# A nanobody against a FeoA-like domain

The target is the ferrous iron transporter FeoA-like domain-containing protein from Thermoprotei.

Target sequence: MIPLSTAQEGSLVRVVNVMSGKGLMLRLAELGITPGSIVRVVKVFGSGPILLDVKGSRIAIGRGAAMKIFVEVIGGER

Starting nanobody, numbered sequentially along the chain: QVQLVESGGGLVQAGDSLRLSCAASGLTYLIRSMGWFRQAPGREREFVASITRSGRTYYGTDSVKGRFAISRDNAKNTMYLQMNSLKPEDTAVYYCAADVVFSETNSKIYWGQGTQVTVSS

Folding the sequences together gives this model.
């Protein structure tokens, strides 16, 4: 497992756990980011946000939140 | 149902090396991956490195990559972190973690109690 902030651009990942307070966890769940969810890392903007594809929707996640989302890489790594 | 015990922490000088060990017991066949995290006083817990069952490795920051090396001995159910060229900013409690999978939608992260690493200048 790795933090989402560590995942390579283009990676396909499965969410394992979200290690945050209840507020961030609920906001992520509303965006479809929960344990078991499949997410694609579309674009990584250096030290900026990370653009995700979650069930066809494009969602930008800040680095702080991405550090708290733990994933398993299941494909798409170079 | 999985127990993790860290060892190998201590007080060292800047530039020294140290090897951490994490022994896993219990339902170890359910472990998908293992990793190291660290937490310095007043800071959030930080990802250091992880290793999958097949031996694929991941590292956190660029300052850790190239200095630290994670490895696994499957026969002993033990993971290691070789830490080289240690710096005062590496001072932290180091935690072992295991990703334990019960089903496709049911997994848990188990944590060790931590081992203190202190690097003096």
């Amino acid at each position: 497992m790795i933090p989402l902030s560590t995942a390579q651009e283009g990676s396909l990942v499965r969410v394992v756990n979200v290690m945050s307070g209840k507020g961030l966890m609920l906001r992520l769940a509303e965006l479809g980011i929960t344990p078991g969810s499949i997410v694609r890392v579309v674009k990584v903007f250096g030290s900026g946000p990370i653009l995700l594809d979650v069930k066809g929707s494009r969602i930008a996640i800040g680095r702080g939140a991405a550090m708290k989302i733990f994933v398993e890489v299941i494909g798409g790594e170079r | 149902q999985v127990q993790l015990v860290e060892s190998g922490g201590g007080l060292v000088q800047a530039g020294d090396s140290l090897r951490l060990s994490c022994a896993a017991s219990g339902l170890t066949y359910l472990i998908r991956s293992m990793g190291w995290f660290r937490q310095a006083p007043g800071r959030e817990r930080e990802f250091v490195a992880s290793i999958t069952r097949s031996g694929r490795t991941y590292y956190g920051t660029d300052s850790v990559k190239g200095r630290f090396a994670i490895s696994r001995d499957n026969a002993k159910n033990t993971m290691y972190l070789q830490m080289n060229s240690l710096k005062p900013e590496d001072t932290a409690v180091y935690y072992c973690a295991a990703d334990v999978v019960f089903s496709e939608t049911n997994s848990k992260i188990y944590w060790g109690q931590g081992t203190q690493v202190t690097v003096s200048s």

All structures and outcomes here are computed predictions, and none comes from an experiment.

## CDR1, CDR2 and the ends of the target chain

Carrying R56N, the binder is predicted to bind far more weakly than the starting design. Its Arg56, in CDR2, forms a salt bridge with Glu77 in the target's C-terminal loop. Asparagine is shorter and neutral, so it probably cannot replace that pairing, and the variant has no reliable placement on the target. We keep the starting design.

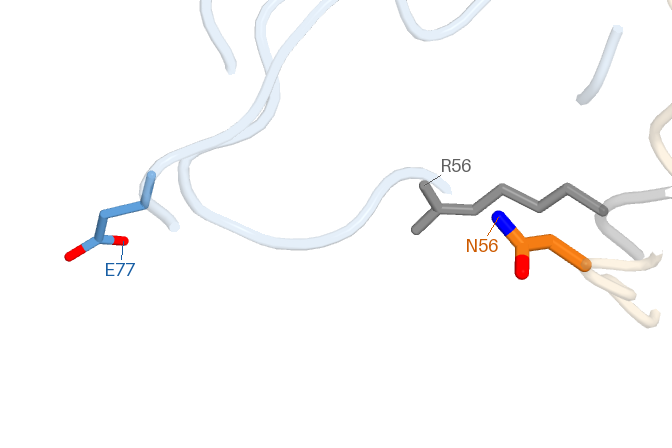
R56N near the target's Glu77, with the old side chain gray, the new one orange and target residues blue. Only one of the repeated predictions is pictured each time, with dashes for its possible hydrogen bonds; the description keeps to bonds found in a majority of the models.

Together, S33N and Y58F are predicted to weaken binding sharply. The binder's Ser33, in CDR1, hydrogen-bonds to the backbone of the target's Met1. Tyr58, in CDR2, lies against the target's Ile2 and Val73 and both touches and hydrogen-bonds to Glu77. The swaps enlarge the first residue and strip the hydroxyl from the second. No dependable complex emerges, and we cannot divide the blame.

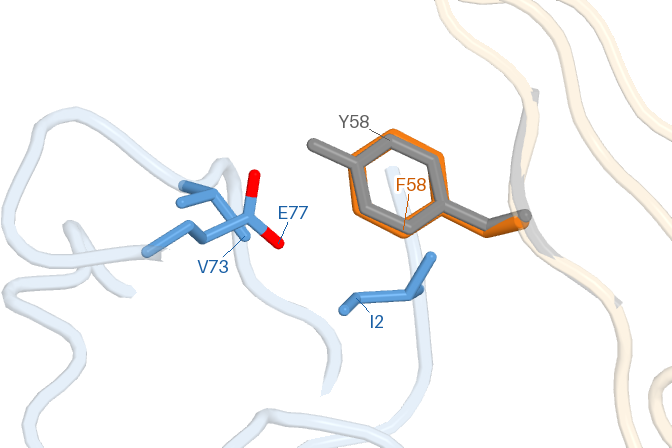
Y58F beside the target's Ile2, Val73 and Glu77, with the variant laid onto the earlier design's pose.

The binder with Y58K and D99F should bind much less avidly than the starting design. Lysine could in principle pair with the target's Glu77, but it lacks the flat ring that covers Ile2 and Val73. In CDR3, Asp99 only grazes the target's Met1 and Val16, and phenylalanine adds considerable bulk there. The pose becomes uncertain, and either swap could be responsible.

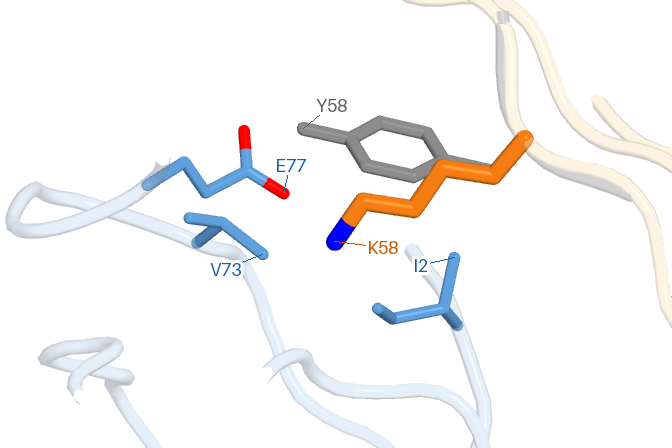
Y58K beside the target's Ile2, Val73 and Glu77, with the variant superposed on the earlier design's pose.

The sequence containing R32N and S50N is expected to bind far more loosely. The binder's Arg32, in CDR1, rests against the target's Glu72 and forms a salt bridge with it, despite the nearby positive charge of the target's Arg14. Ser50, in CDR2, also hydrogen-bonds to the Met1 backbone. With both polar contacts disturbed at once, the binder finds no convincing position.

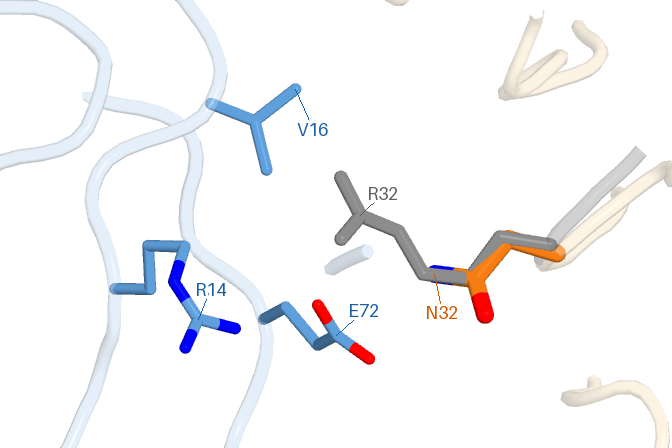
R32N near the target's Arg14, Val16 and Glu72, with the variant overlaid on the earlier design's pose.

As for R32S on its own, predicted binding is much worse. Serine has neither the charge nor the reach to bridge to the target's Glu72, and the complex is again poorly defined. I infer that this salt bridge is worth more than any relief from removing a positive charge near the target's Arg14.

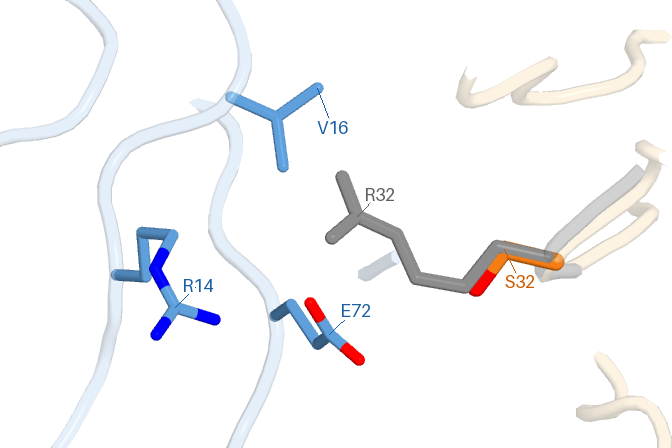
R32S near the target's Arg14, Val16 and Glu72, with the variant laid onto the earlier design's pose.

With S33Y and D99S, the binder is impaired in predicted binding relative to the starting design. A large ring replaces the serine that bonds to the target's Met1 backbone, while a small neutral residue replaces the aspartate at the edge of Met1 and Val16. Neither new side chain can be placed with confidence. Crowding at position 33 is plausible, but this pair does not isolate it.

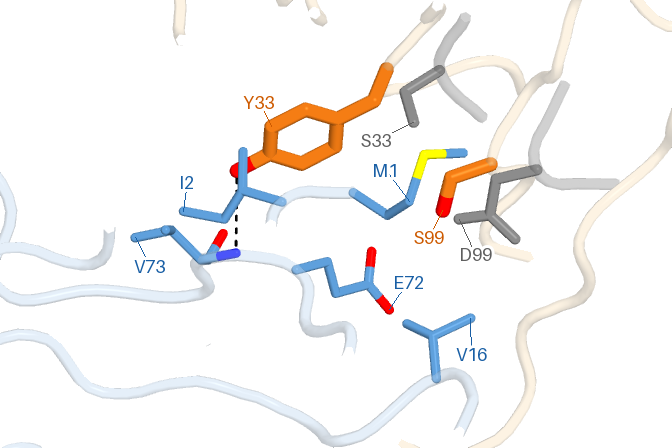
S33Y and D99S among the target's Met1, Ile2, Val16, Glu72 and Val73.

S50D is predicted to weaken binding severely, and it leaves no trustworthy pose. The hydroxyl of the binder's Ser50 can donate or accept a hydrogen bond, whereas a charged aspartate only accepts and is costly to bury. The site beside the target's Met1 backbone probably suits a small neutral residue, which also fits the earlier design containing S50N. The starting sequence remains the best design so far.

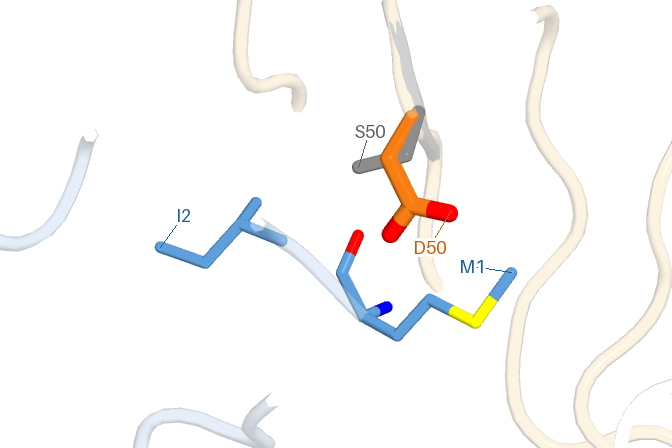
S50D beside the target's Met1 and Ile2, with the variant superposed on the earlier design's pose.

## CDR3, CDR1 and the target's strands

The binder with V101R and E104A should bind more avidly than the starting design. Both swaps are in CDR3. Val101 makes no consistent contact, whereas Arg101 lies against the target's Arg14, despite their like charges. Glu104 only brushes Arg14, and Ala104 brushes both Arg14 and the target's Gly36.

Elsewhere, the binder's Asp99 settles against Met1 and comes near the like-charged Glu72, and its Ile109 gains contact with the target's Phe70. Arg32 loses its close packing with Glu72 but keeps the salt bridge. The charges around Arg14 do not explain the gain. A better seating of CDR3 might, though neither swap can be credited alone. We carry both forward as the best design so far.

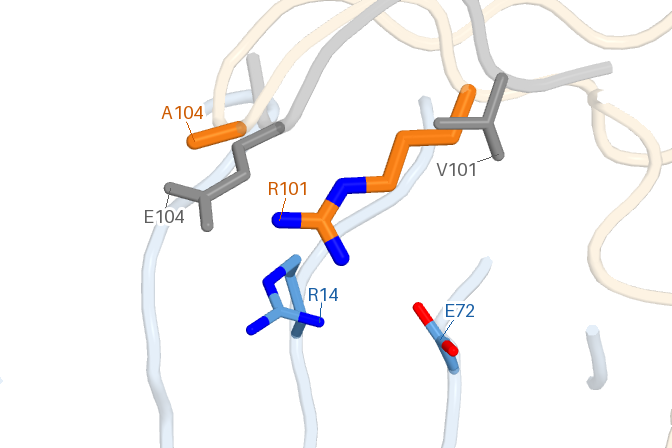
V101R and E104A near the target's Arg14 and Glu72.

On this background, the sequence containing S33G is expected to bind far more loosely. Glycine removes the side chain that hydrogen-bonds to the target's Met1 backbone, and the binder no longer docks convincingly. Crowding cannot be the explanation here, so the serine hydroxyl itself probably matters, although glycine may also loosen CDR1.

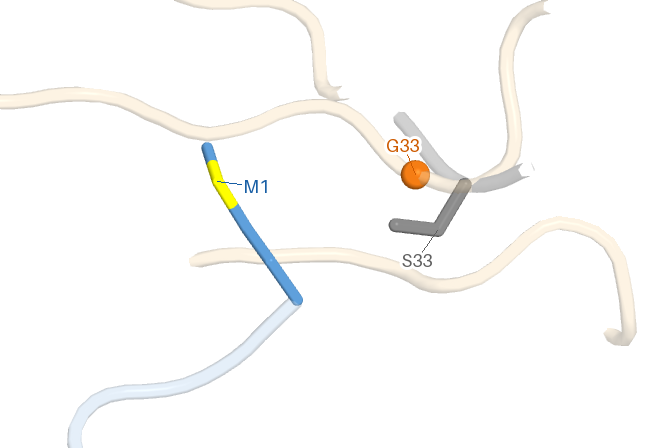
S33G beside the target's Met1.

Returning to R32S, now with the altered CDR3, predicted binding is much worse than for the best design so far. The swap removes the salt bridge to the target's Glu72, and no stable placement is found. The new Arg101 apparently cannot stand in for Arg32.

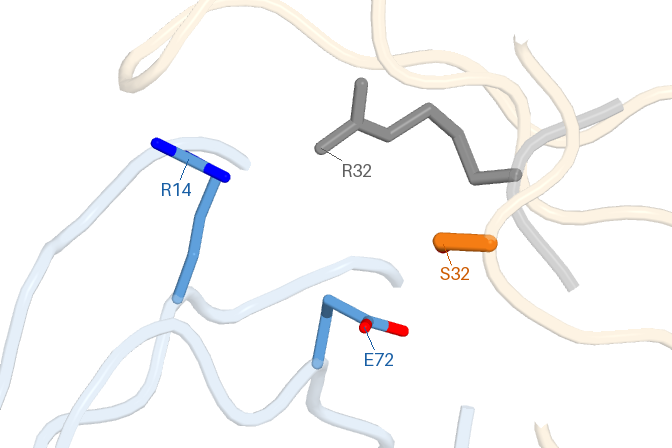
R32S near the target's Arg14 and Glu72.

Carrying D99L, the binder is improved in predicted binding over the best design so far. Its Asp99 has been holding a negative charge against the target's hydrophobic Met1 and Val16, close to the equally negative Glu72. Leucine has a similar branched shape without the charge, and it nestles against all three. The gain likely comes from better hydrophobic contact and less repulsion. Phenylalanine and serine also removed this charge, but their companion swaps at positions 58 and 33 may have hidden any benefit.

The binder's Ala104 also gains a backbone hydrogen bond to the target's Arg14. Arg32 is no longer close to Arg14, Arg101 stops leaning on it, and Ile109 loses contact with the target's Asn17. D99L joins V101R and E104A in the best design so far.

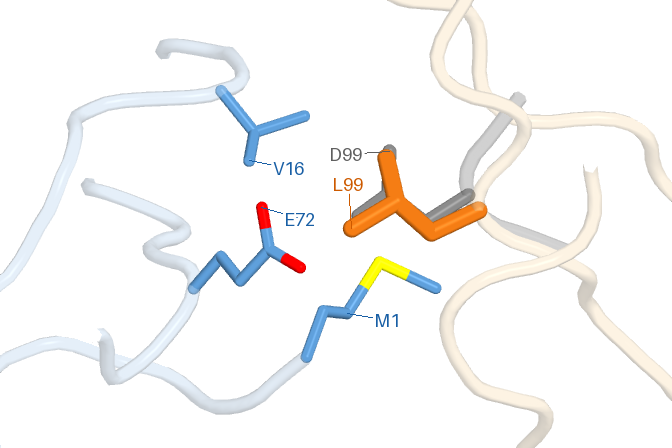
D99L against the target's Met1, Val16 and Glu72.

## Around the target's Met1 and along CDR1

The combination of S33D and A97K is predicted to weaken binding drastically. The binder's Ser33 bonds to the target's Met1 backbone, and Ala97, at the base of CDR3, lightly touches the same residue. Putting two larger, charged side chains into this largely hydrophobic region is probably costly, and the resulting pose is unreliable. Their separate effects are unknown.

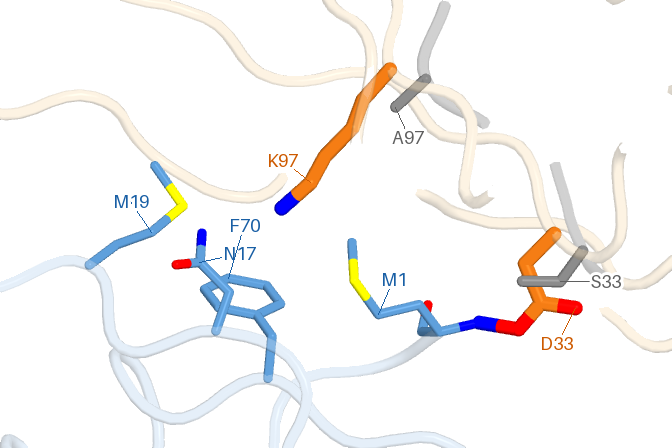
S33D and A97K near the target's Met1, Asn17, Met19 and Phe70.

The binder with Y29S should bind about as avidly as the best design so far. Position 29 is in CDR1, but neither tyrosine nor serine makes a lasting contact with the target, which presumably explains why losing a whole ring matters so little. The swap is not carried forward.

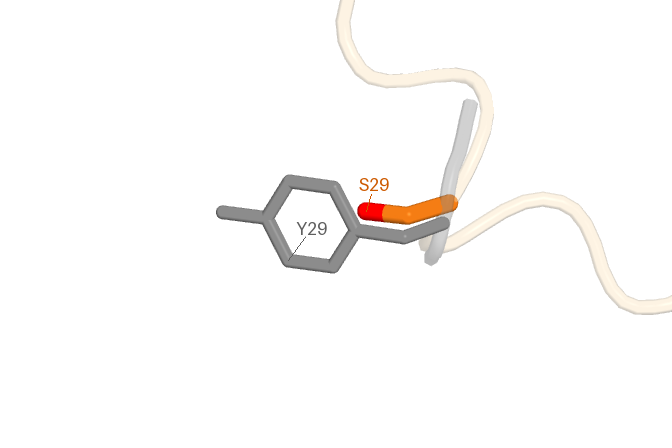
Y29S, with no target residue close enough to be drawn.

## CDR2, the target's Glu77 and the CDR3 edge

The sequence containing Y58L is expected to bind far more loosely than the best design so far. Leucine is hydrophobic enough for the target's Ile2 and Val73, but it is shorter than tyrosine and cannot hydrogen-bond to Glu77. With no well-defined complex remaining, hydrophobic character alone seems insufficient.

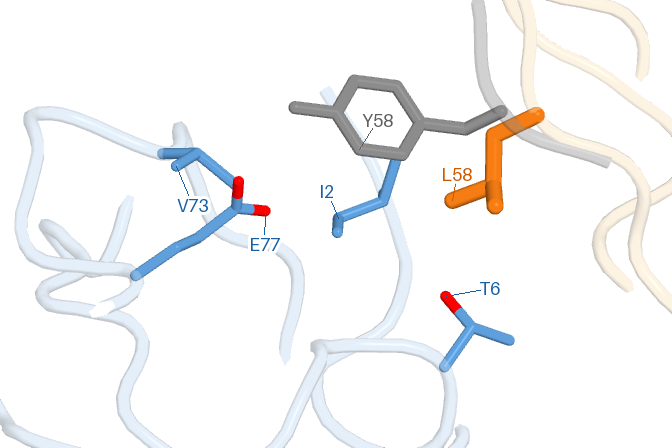
Y58L near the target's Ile2, Thr6, Val73 and Glu77.

With Y58R at the same position, predicted binding is also much worse. The binder's Arg58 still touches the target's Ile2, forms a salt bridge with Glu77 and adds a hydrogen bond to the Thr6 backbone. It loses the tyrosine's close fit against Val73 and Glu77, however, and the new polar contacts apparently do not compensate. A need for both ring and hydroxyl would fit all the replacements tried here.

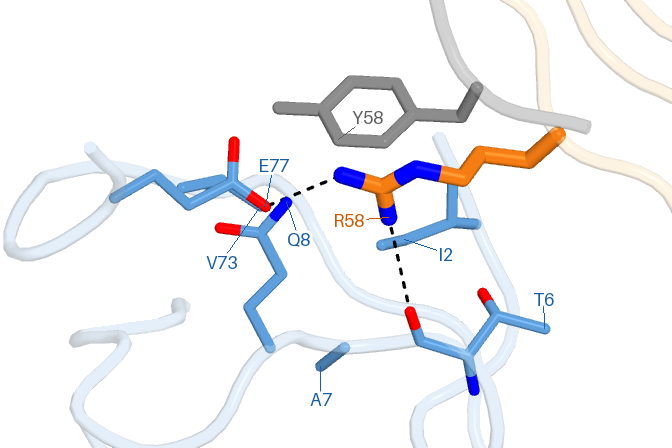
Y58R among the target's Ile2, Thr6, Ala7, Gln8, Val73 and Glu77.

Carrying R56I, the binder is impaired in predicted binding relative to the best design so far. Its Arg56 lies along the target's Glu77 and pairs with its charge, while isoleucine makes no persistent contact. The binder's framework Phe37 also loses touch with Met1, suggesting that this salt bridge helps seat the wider interface. The contacts do not explain why the penalty is milder than for asparagine, which was tried on a different background.

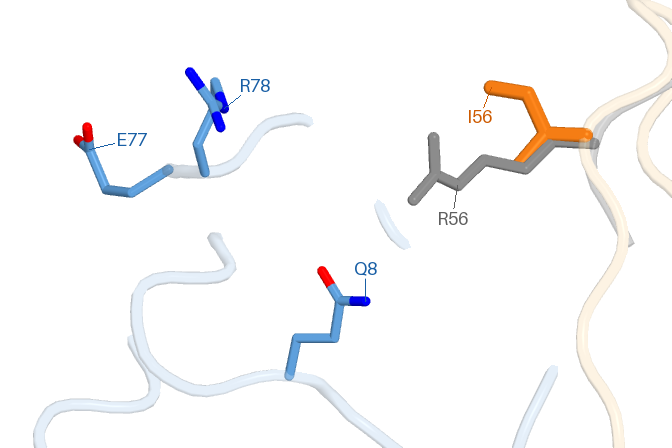
R56I near the target's Gln8, Glu77 and Arg78.

R56W together with I109M is predicted to weaken binding greatly. Trp56 only skims the target's Glu77 and Arg78, and the salt bridge is gone. In CDR3, Ile109 contacts the target's Met1 and Val16, whereas Met109 contacts Met1, Asn17 and Phe70. The binder's Phe37 again loses Met1. The missing arginine is a likely contributor, given the other swaps at position 56, but the effect of I109M is unresolved. Neither swap is kept.

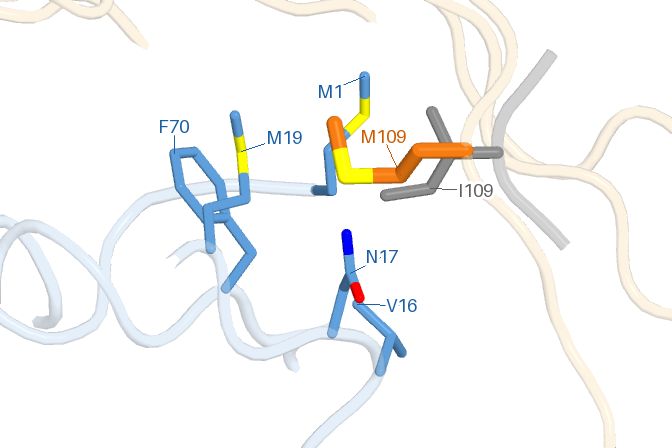
I109M among the target's Met1, Val16, Asn17, Met19 and Phe70.

## The whole interface

The best design overall carries D99L, V101R and E104A. It is predicted to bind far better than the starting nanobody, with moderate confidence in the modelled interface.

Final sequence: QVQLVESGGGLVQAGDSLRLSCAASGLTYLIRSMGWFRQAPGREREFVASITRSGRTYYGTDSVKGRFAISRDNAKNTMYLQMNSLKPEDTAVYYCAALVRFSATNSKIYWGQGTQVTVSS

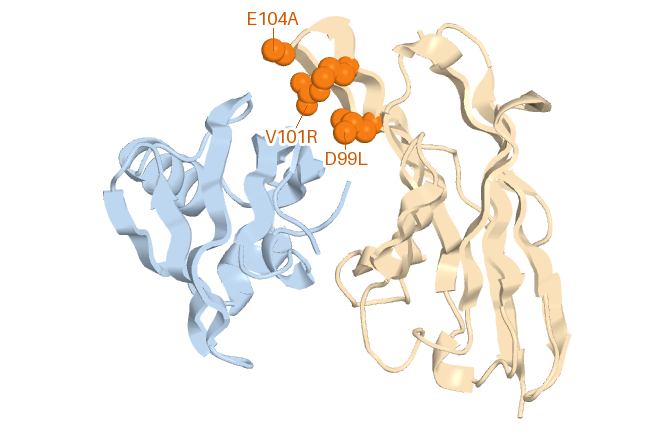
The final complex, with the target pale blue, the binder pale orange and the side chains that differ from the start as orange spheres.

The predictions favor a binder that cradles the target's Met1. Small hydroxyl side chains, Ser33 and Ser50, bond to its backbone, while the hydrophobic Phe37, Leu99 and Ile109 rest against it. Leu99 and Ile109 also cover the target's Val16. The framework extends this surface, with Phe37 on the target's Phe70, Phe47 on Ile2 and Pro3, and Trp111 on Met19, although those binder positions were never varied.

The target's two interface glutamates favor long, positive partners: Arg32 for Glu72 and Arg56 for Glu77. In the final model, the binder's Arg101 also bridges to Glu72, though it stays near the like-charged Arg14, to which the Ala104 backbone hydrogen-bonds. Position 58 favors tyrosine, with a ring for the target's Ile2 and Val73 and a hydroxyl for Glu77.

The predictions argue against replacing either serine, giving up Arg32, Arg56 or Tyr58, or leaving a negative charge at position 99, where a nonpolar leucine is favored. Position 29, away from the target, appears tolerant of change.